# Side-chain substitutions in a nanobody directed at LptC

The target is LptC, the periplasmic protein of the LPS export ABC transporter, from Chryseosolibacter.

Target sequence: MCCWKNNRCSIFLSLLMLAALLTGCESGREGSAFYPVDSLVSAQIRTLAAVKAVLHKEATLGGQTDKSVYTPKDTTAWTDELDVFRQLHEINKPVNRDIYIVDDGLYDPSSNLTVKAFTATEPLPVMSMRIYYDNSIKKPRKIEAVYAEANSLYQSSKTLLMEFQQINNKTVLTSYTIEGGQKMIMRDSVTFSVRGKIQID

Starting nanobody, numbered sequentially along the chain: QVQLVESGGGLVQSGDSLRLSCTASGRIFSDSYVGWYRQAPGKRRELVADININGNTLYADSVKGRFTISRDNTKDTVYLQMNSLKPEDTAVYYCNAEHLAEPYNYWGKGTQVTVSS

In silico complex, binder last:
Amino acid sequence: MCCWKNNRCSIFLSLLMLAALLTGCESGREGSAFYPVDSLVSAQIRTLAAVKAVLHKEATLGGQTDKSVYTPKDTTAWTDELDVFRQLHEINKPVNRDIYIVDDGLYDPSSNLTVKAFTATEPLPVMSMRIYYDNSIKKPRKIEAVYAEANSLYQSSKTLLMEFQQINNKTVLTSYTIEGGQKMIMRDSVTFSVRGKIQID
Amino acid sequence: QVQLVESGGGLVQSGDSLRLSCTASGRIFSDSYVGWYRQAPGKRRELVADININGNTLYADSVKGRFTISRDNTKDTVYLQMNSLKPEDTAVYYCNAEHLAEPYNYWGKGTQVTVSS
Repeated sequence: MCCWKNNRCSIFLSLLMLAALLTGCESGREGSAFYPVDSLVSAQIRTLAAVKAVLHKEATLGGQTDKSVYTPKDTTAWTDELDVFRQLHEINKPVNRDIYIVDDGLYDPSSNLTVKAFTATEPLPVMSMRIYYDNSIKKPRKIEAVYAEANSLYQSSKTLLMEFQQINNKTVLTSYTIEGGQKMIMRDSVTFSVRGKIQID
Repeated sequence: QVQLVESGGGLVQSGDSLRLSCTASGRIFSDSYVGWYRQAPGKRRELVADININGNTLYADSVKGRFTISRDNTKDTVYLQMNSLKPEDTAVYYCNAEHLAEPYNYWGKGTQVTVSS
């Protein structure tokens, strides 16, 4: 499928009916660079709040570990827990879309899942993203990404992992992991880890 | 600065095997996603196979069952074993590493693989 941008589907020019095909027809480029991360995260927030899911959270910073088990009270509380994953929306910015190598239909022998992968060819905050799915990418089983950030005061890189299960015909986030390191100017590196296991009764 | 060097390319016949190697100038592969990409004339670069820090692998469907990626951390080297080569596998093959402690990808210069019919 190739998309056209011109006015063939425009109401203004009613005589034009030909769909524009602008997608890459080249080998190894089958899908859009776009993946609706914000919609996915928002759907998870609503679902987890509605079912009153229990969060088992373990956070480690510089060797100090805190554990908690609680039920985030509402969508605002779940947003606070999951908003970090919205950083992956950076792959959708128009200025970035042509910088990614996008491969769909990859095969994971260990799980037999299909994978769509985004890999940056130039320095970008989302260095890579892998979306594991069975029959539909709209129902992911796992999302794995590497996110990096740097400015004059610090640099940081982290691996973001979300794992999903199908529960009552809904894709539901059941665990996540954020792991990485942070280097502040004139200070030693500090490692961090956040692990969430989400219990639904 | 980390440098990646590919080797093992060449001209072979259809049905032959080749093994590509990618060696890093430092001990980075144990903490990296490492991938093999290829680019045929007139085509965009595409992922062929990669291996993450836990040893989990991905493959393009076009090479499934024919190619195997592996890592030897004692030699700071990642391999691509390419069996049952086809003319369609003709490309420049590039090594890529995404090191989890550093914010950027590293790319090799590539090695040519040519498969004659």

All structures and binding effects reported here are computed predictions rather than measurements.

## p.Leu58Met/p.Glu102Ser/p.Tyr104Arg

The p.Leu58Met/p.Glu102Ser/p.Tyr104Arg candidate is predicted to be a far weaker binder than the template, meaning the best design so far, here the starting nanobody. In the template, CDR2 Leu58 rests against target Asp108, Val115 and Tyr132, while the two CDR3 residues scarcely engage. The candidate has no reliable pose, so the cause cannot be traced.

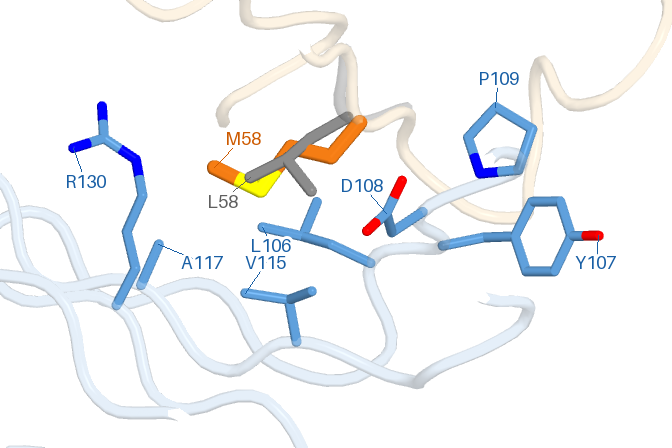
Close-up of p.Leu58Met near target Asp108 and Val115, with the old side chain gray, the new one orange and target residues blue. Only one of the repeated predictions is pictured each time, with dashes for its possible hydrogen bonds; only those that persist from model to model count as bonds in the text.

## p.Leu58Arg/p.Ala101Tyr/p.Asn105Met

Predicted affinity after p.Leu58Arg/p.Ala101Tyr/p.Asn105Met stands far below that of the template. No convincing complex emerges. Arginine would bring charge to the partly hydrophobic patch around target Val115, and methionine cannot reproduce the polar amide of binder Asn105, which hydrogen-bonds to the backbone of target Ala120.

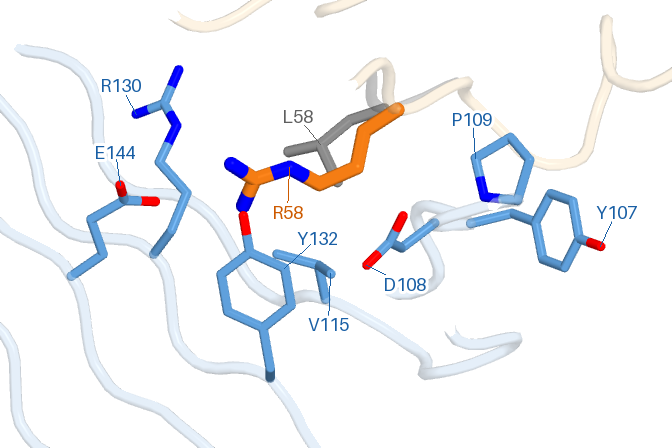
p.Leu58Arg, laid onto the template's pose, near target Val115, Arg130 and Tyr132.

## p.Tyr33Glu/p.Leu58Phe/p.Ala101Gln

The p.Tyr33Glu/p.Leu58Phe/p.Ala101Gln candidate is expected to bind much worse, and its placement is uncertain. In the template, CDR1 Tyr33 hydrogen-bonds to target Glu144 and lies against it and Val146. Glutamate would set one acid beside another, while phenylalanine may crowd the site at binder position 58.

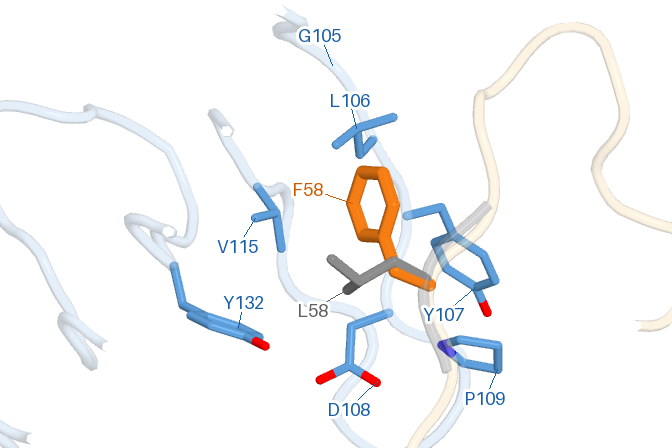
p.Leu58Phe, laid onto the template's pose, near target Asp108, Val115 and Tyr132.

## p.Phe29Leu/p.Glu98Arg

In the model, p.Phe29Leu/p.Glu98Arg likely makes the nanobody a tighter binder, and this candidate becomes the template. Binder position 29 has no lasting target contact before or after. In CDR3, Glu98 contacts target Met127 and hydrogen-bonds to Ser128, whereas Arg98 lies along both, despite the like charge of nearby target Arg130. Binder Trp107 gains contact with target Thr121, and binder Leu100 leaves target Val146. Arginine's long aliphatic stem may suit this surface, although its effect is not isolated.

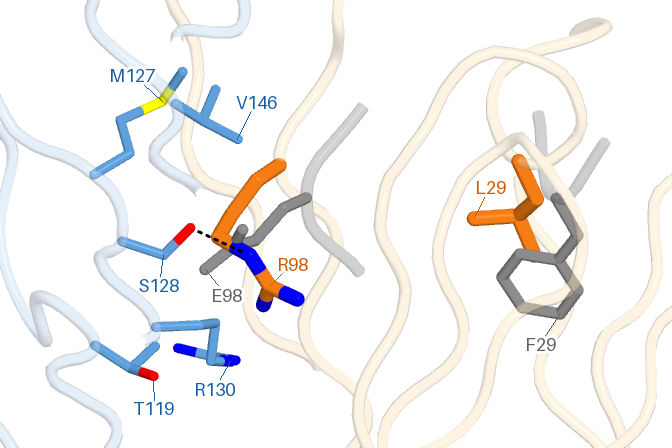
p.Glu98Arg and p.Phe29Leu, with target Met127, Ser128 and Arg130.

## p.Arg98Leu/p.Ala101Leu/p.Glu102Arg

In silico, the affinity of p.Arg98Leu/p.Ala101Leu/p.Glu102Arg declines sharply relative to the template. The nanobody adopts another pose, with Leu98 against target Gln182 and Met184, Leu101 against target Leu61, and Arg102 near target Asp80 and the like-charged Lys57. Together, these CDR3 changes appear to disfavor the original site.

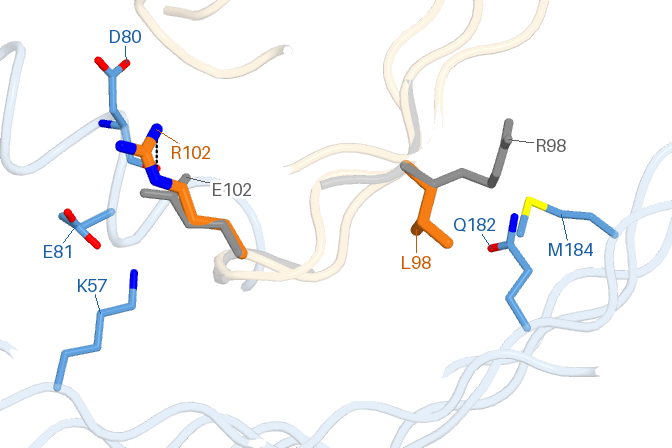
p.Arg98Leu and p.Glu102Arg near target Lys57, Asp80, Gln182 and Met184, with the old binder laid onto the new pose.

## p.Tyr59Pro/p.Arg98Phe/p.Leu100Thr/p.Tyr104Trp

The p.Tyr59Pro/p.Arg98Phe/p.Leu100Thr/p.Tyr104Trp candidate is modelled as a far weaker binder, without a dependable pose. Binder Tyr59 normally pairs its backbone with that of target Tyr107. Proline lacks an amide hydrogen and restricts the chain, so it could disrupt this pairing, though the CDR3 substitutions may also contribute.

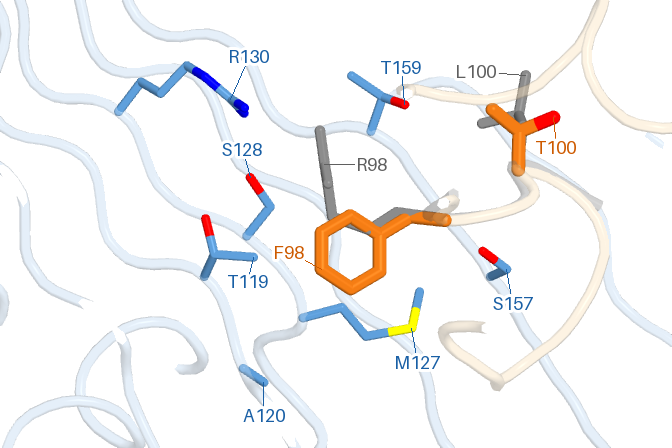
p.Arg98Phe and p.Leu100Thr near target Met127, Ser128 and Ser157.

## p.Asp31Thr/p.Leu58Val/p.Glu102Asp/p.Tyr104Lys

Computed affinity after p.Asp31Thr/p.Leu58Val/p.Glu102Asp/p.Tyr104Lys stands above that of the template, and all four substitutions are carried forward. The shorter Val58 gives up target Asp108 but keeps Val115, Arg130 and Tyr132. The other new side chains make little or no contact.

Elsewhere, binder Ala101 gains a backbone hydrogen bond to target Gln155 as His99 loses one to target Ser157. Binder Arg98 reaches target Thr119, Leu100 regains target Val146, and Glu46 no longer sits close to the like-charged target Asp103. The benefit may therefore come from a subtle reseating of the nanobody.

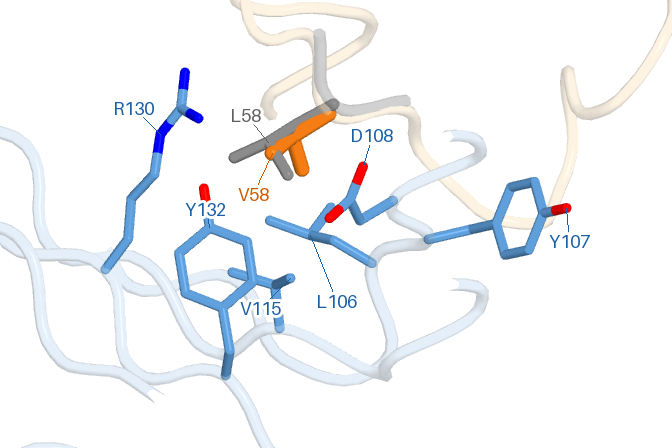
p.Leu58Val among target Asp108, Val115, Arg130 and Tyr132.

## p.Asn52Tyr/p.Leu100Val/p.Asn105His

The p.Asn52Tyr/p.Leu100Val/p.Asn105His candidate is predicted to bind much worse. In CDR2, Tyr52 trades asparagine's hydrogen bond to target Glu144 for one to Ser128, and binder Tyr33 also loses Glu144. Val100 forfeits leucine's contact with target Val146 and its backbone bond to Ser157. His105 keeps the bond to target Ala120 and adds packing, which apparently cannot offset these losses.

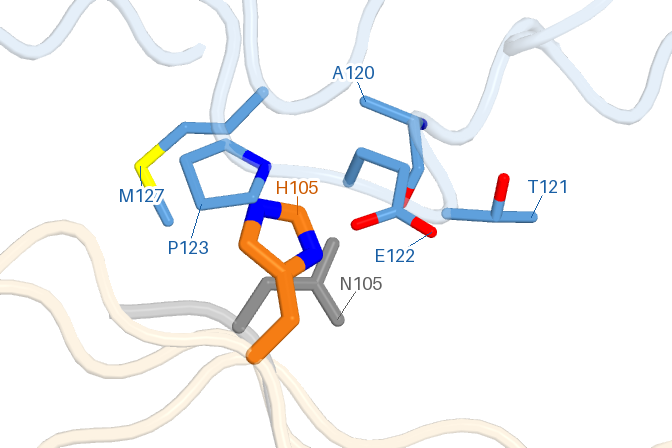
p.Asn105His beside target Ala120, Glu122 and Met127.

## p.Val58Leu/p.Pro103Ala/p.Asn105Leu

By prediction, p.Val58Leu/p.Pro103Ala/p.Asn105Leu makes the binder neither tighter nor looser, and the template stays. Leu58 recovers target Asp108, while Ala103 gives up proline's close fit against target Ala148, Gln155 and Ser157. Leu105 exchanges a hydrogen bond for packing on target Ala120, Glu122, Pro123 and Met127. Gains and losses may cancel.

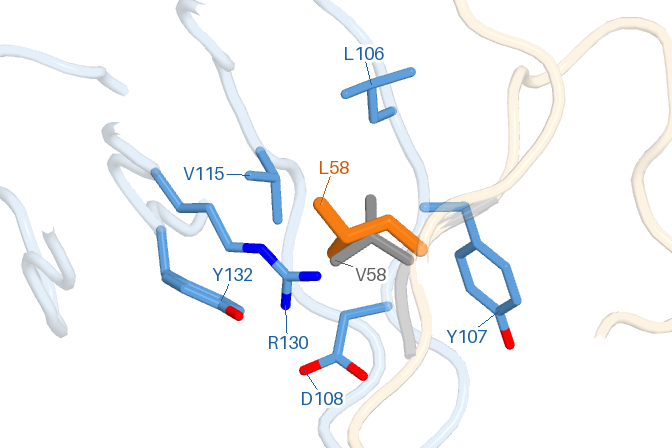
p.Val58Leu among target Asp108, Val115 and Tyr132.

## p.Ile53Ser/p.Tyr59Phe/p.Leu100Ile/p.Pro103Tyr

The computed affinity of p.Ile53Ser/p.Tyr59Phe/p.Leu100Ile/p.Pro103Tyr declines relative to the template. Phe59 and Ile100 preserve their backbone bonds, Ser53 loses only a marginal contact, and Tyr103 lies along target Gln155 to Ser157. The cost may be indirect: binder Ala101 loses its bond to target Gln155, and binder Glu46 again approaches target Asp103.

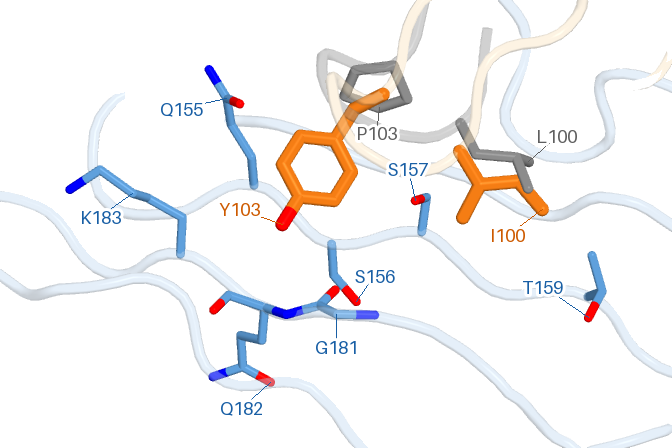
p.Pro103Tyr and p.Leu100Ile near target Gln155, Ser157 and Thr159.

## p.Tyr33Leu/p.Leu100His/p.Pro103Leu

The p.Tyr33Leu/p.Leu100His/p.Pro103Leu candidate is predicted to be a much weaker binder. Leu33 loses the ring's hold on target Glu144 and Val146. His100 hydrogen-bonds to target Ser157 but also leaves Val146, and Leu103 shifts toward target Ala150. Framework Tyr37, Arg45 and Trp107 lose contacts too, suggesting a broadly loosened interface.

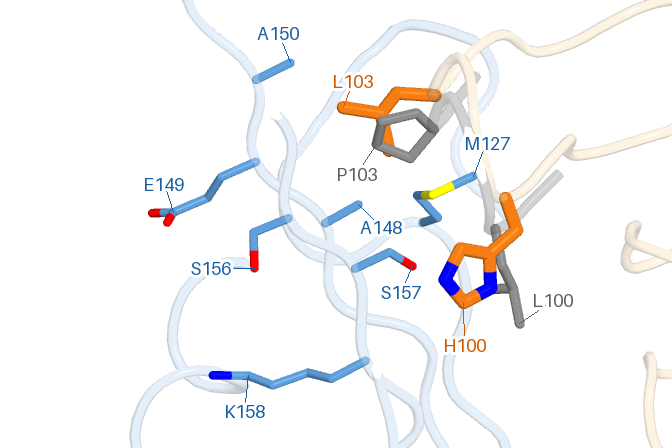
p.Pro103Leu and p.Leu100His near target Ala148, Ala150 and Ser157.

## p.His99Ser/p.Pro103Ala/p.Asn105Leu

Modelled affinity after p.His99Ser/p.Pro103Ala/p.Asn105Leu stands above that of the template, which this candidate replaces. Leu105 gives up asparagine's hydrogen bond to settle against target Ala120, Thr121 and Met127, a surface suited to an aliphatic side chain. Ser99, like histidine, only grazes target Met127, and Ala103 makes lighter contact than proline. Binder Arg98 gains packing on target Ser128, and Leu100 shifts from target Val146 toward Ser157, although binder Glu46 returns near target Asp103.

Ala103 and Leu105 gave no predicted gain alongside Leu58 and His99. Their value may thus depend on Val58, Ser99 or both.

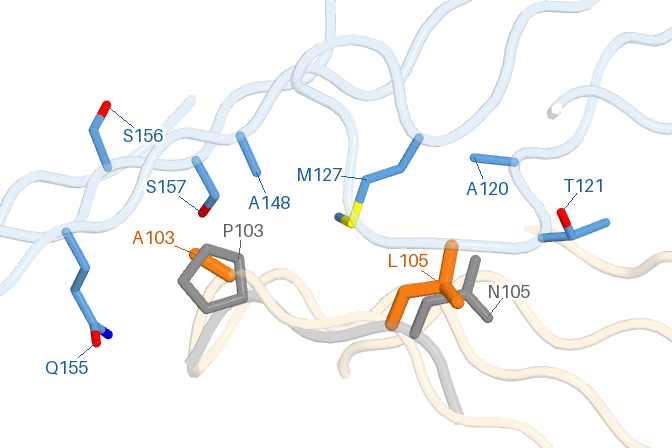
p.Pro103Ala and p.Asn105Leu near target Ala120, Thr121, Met127 and Ala148.

## p.Asn52Pro/p.Asn96Asp

The p.Asn52Pro/p.Asn96Asp candidate is expected to bind far worse and yields no trustworthy pose. Proline cannot supply asparagine's hydrogen bond to target Glu144 and may distort CDR2. Asp96 introduces charge at the base of CDR3, where asparagine only skims target Thr119 and Ala120.

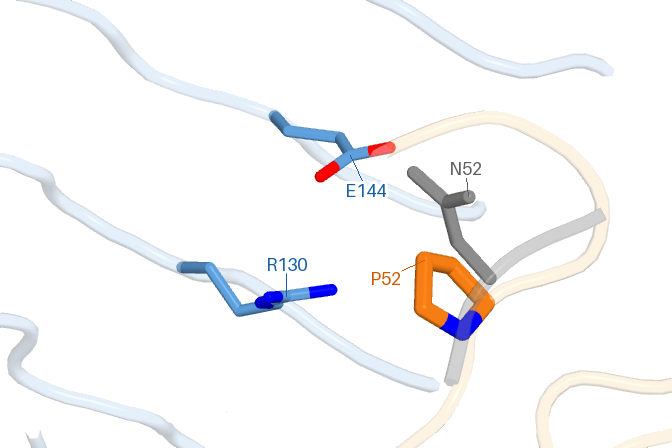
p.Asn52Pro near target Arg130 and Glu144.

## p.Tyr33Ile/p.Tyr59Leu/p.Lys104Phe

In the model, p.Tyr33Ile/p.Tyr59Leu/p.Lys104Phe likely makes the nanobody a much looser binder. Ile33 retains target Val146 but loses Glu144 and Thr159, and binder Ala101 loses its bond to target Gln155. Leu59 keeps the backbone pairing with target Tyr107 and Phe104 remains peripheral, making the missing ring at position 33 a plausible cause.

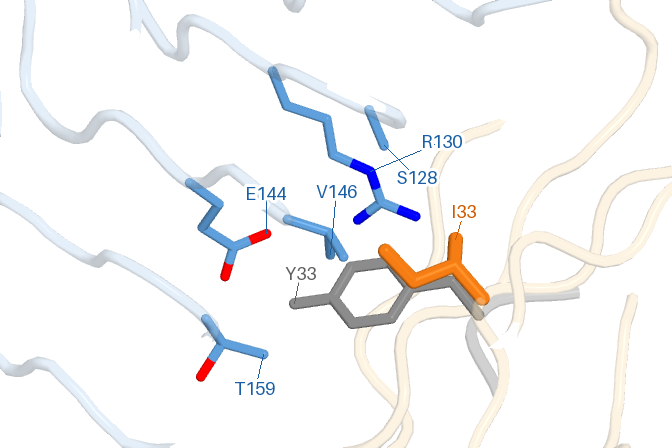
p.Tyr33Ile near target Glu144, Val146 and Thr159.

## p.Asn52Thr/p.Ile53Pro/p.Asp102Ser/p.Lys104Arg

In silico, the affinity of p.Asn52Thr/p.Ile53Pro/p.Asp102Ser/p.Lys104Arg falls steeply. The nanobody docks differently, with Thr52 no longer bonded to target Glu144 and Arg104 forming a salt bridge to target Asp83. Changes to adjacent CDR2 residues may undermine the original pose, and the new ion pair does not appear to compensate.

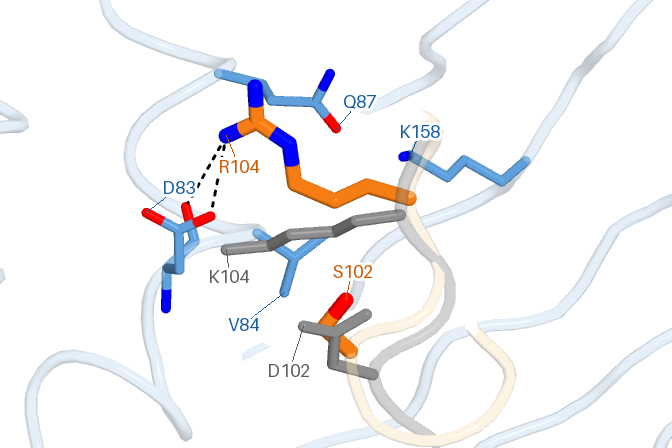
p.Lys104Arg and p.Asp102Ser near target Asp83, Val84 and Gln87, with the old binder laid onto the new pose.

## p.Arg98Pro/p.Leu100Tyr/p.Asp102Ala

The p.Arg98Pro/p.Leu100Tyr/p.Asp102Ala candidate is predicted to be a far weaker binder, with no well-defined pose. Proline could not span target Thr119, Met127 and Ser128 as Arg98 does. Tyrosine may be too bulky where Leu100 fits against target Ser157 to Thr159.

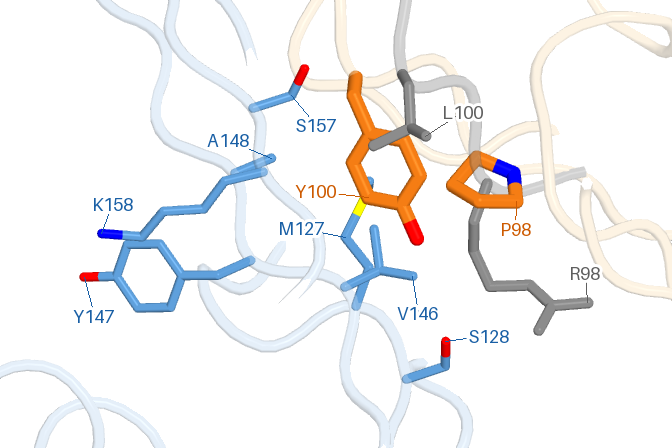
p.Leu100Tyr and p.Arg98Pro, laid onto the template's pose, near target Met127, Ser128 and Ser157.

## p.Tyr33Phe/p.Asn56Asp

Predicted affinity after p.Tyr33Phe/p.Asn56Asp stands level with that of the template, which is retained. Phe33 loses the hydrogen bond to target Glu144 but still covers Glu144, Val146 and Thr159, while Asp56 brings a like charge near Glu144. Set beside the glutamate, leucine and isoleucine candidates, this suggests that the ring at binder position 33 matters more than its hydroxyl.

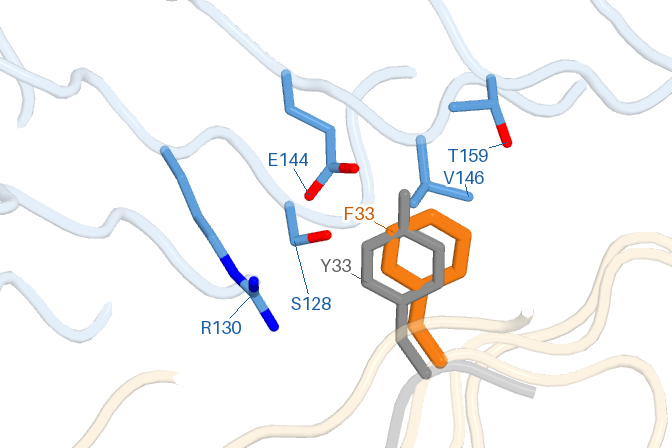
p.Tyr33Phe near target Glu144, Val146 and Thr159.

## p.Ile51Asp/p.Asp102Ser/p.Lys104Phe

The p.Ile51Asp/p.Asp102Ser/p.Lys104Phe candidate is computed to bind much worse and cannot be placed reliably. All three original residues make only glancing contact, so the interface offers no explanation. Ile51 typically faces the nanobody core, where aspartate could destabilize the fold.

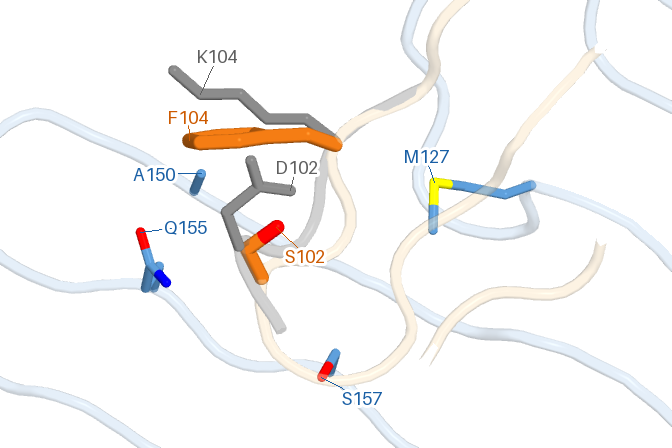
p.Asp102Ser and p.Lys104Phe, laid onto the template's pose, near target Met127 and Gln155.

## The resulting design and what LptC favors

The best design combines p.Phe29Leu/p.Asp31Thr/p.Leu58Val/p.Glu98Arg/p.His99Ser/p.Glu102Asp/p.Pro103Ala/p.Tyr104Lys/p.Asn105Leu. It is predicted to bind far better than the starting nanobody, through a confidently modelled interface.

Final sequence: QVQLVESGGGLVQSGDSLRLSCTASGRILSTSYVGWYRQAPGKRRELVADININGNTVYADSVKGRFTISRDNTKDTVYLQMNSLKPEDTAVYYCNARSLADAKLYWGKGTQVTVSS

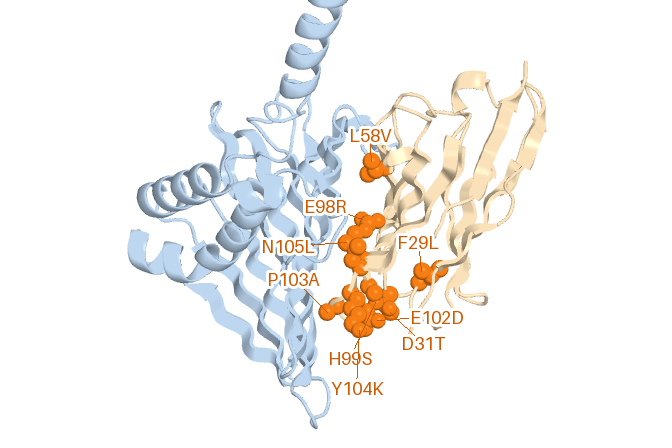
The final complex, with the target pale blue, the binder pale orange and the side chains that differ from the start as orange spheres.

Because substitutions always came in groups, positional preferences remain inferences. The predictions favor an aromatic ring at binder position 33 over target Glu144 and Val146, with Asn52 bonding to Glu144 and Asp50 forming a salt bridge to target Arg130. Position 58 suits valine or leucine against target Val115, and position 59 should keep its backbone pairing with target Tyr107.

In CDR3, they favor arginine at 98 along target Met127 and Ser128, and leucine at 100, whose backbone, with that of Ala101, bonds to target Ser157 and Gln155. Leucine at 105 suits target Ala120 and Met127 when accompanied by Val58, Ser99 and Ala103. The unvaried framework also carries the interface: Tyr37, Arg45 and Trp107 gather around target Ile101, while Arg44 and Leu47 engage target Asp103.

The predictions argue against losing the ring at binder position 33, replacing Asn52, Arg98 or Leu100, placing methionine, arginine or phenylalanine at 58, adding charge at 51, and introducing proline at 52, 53, 59 or 98.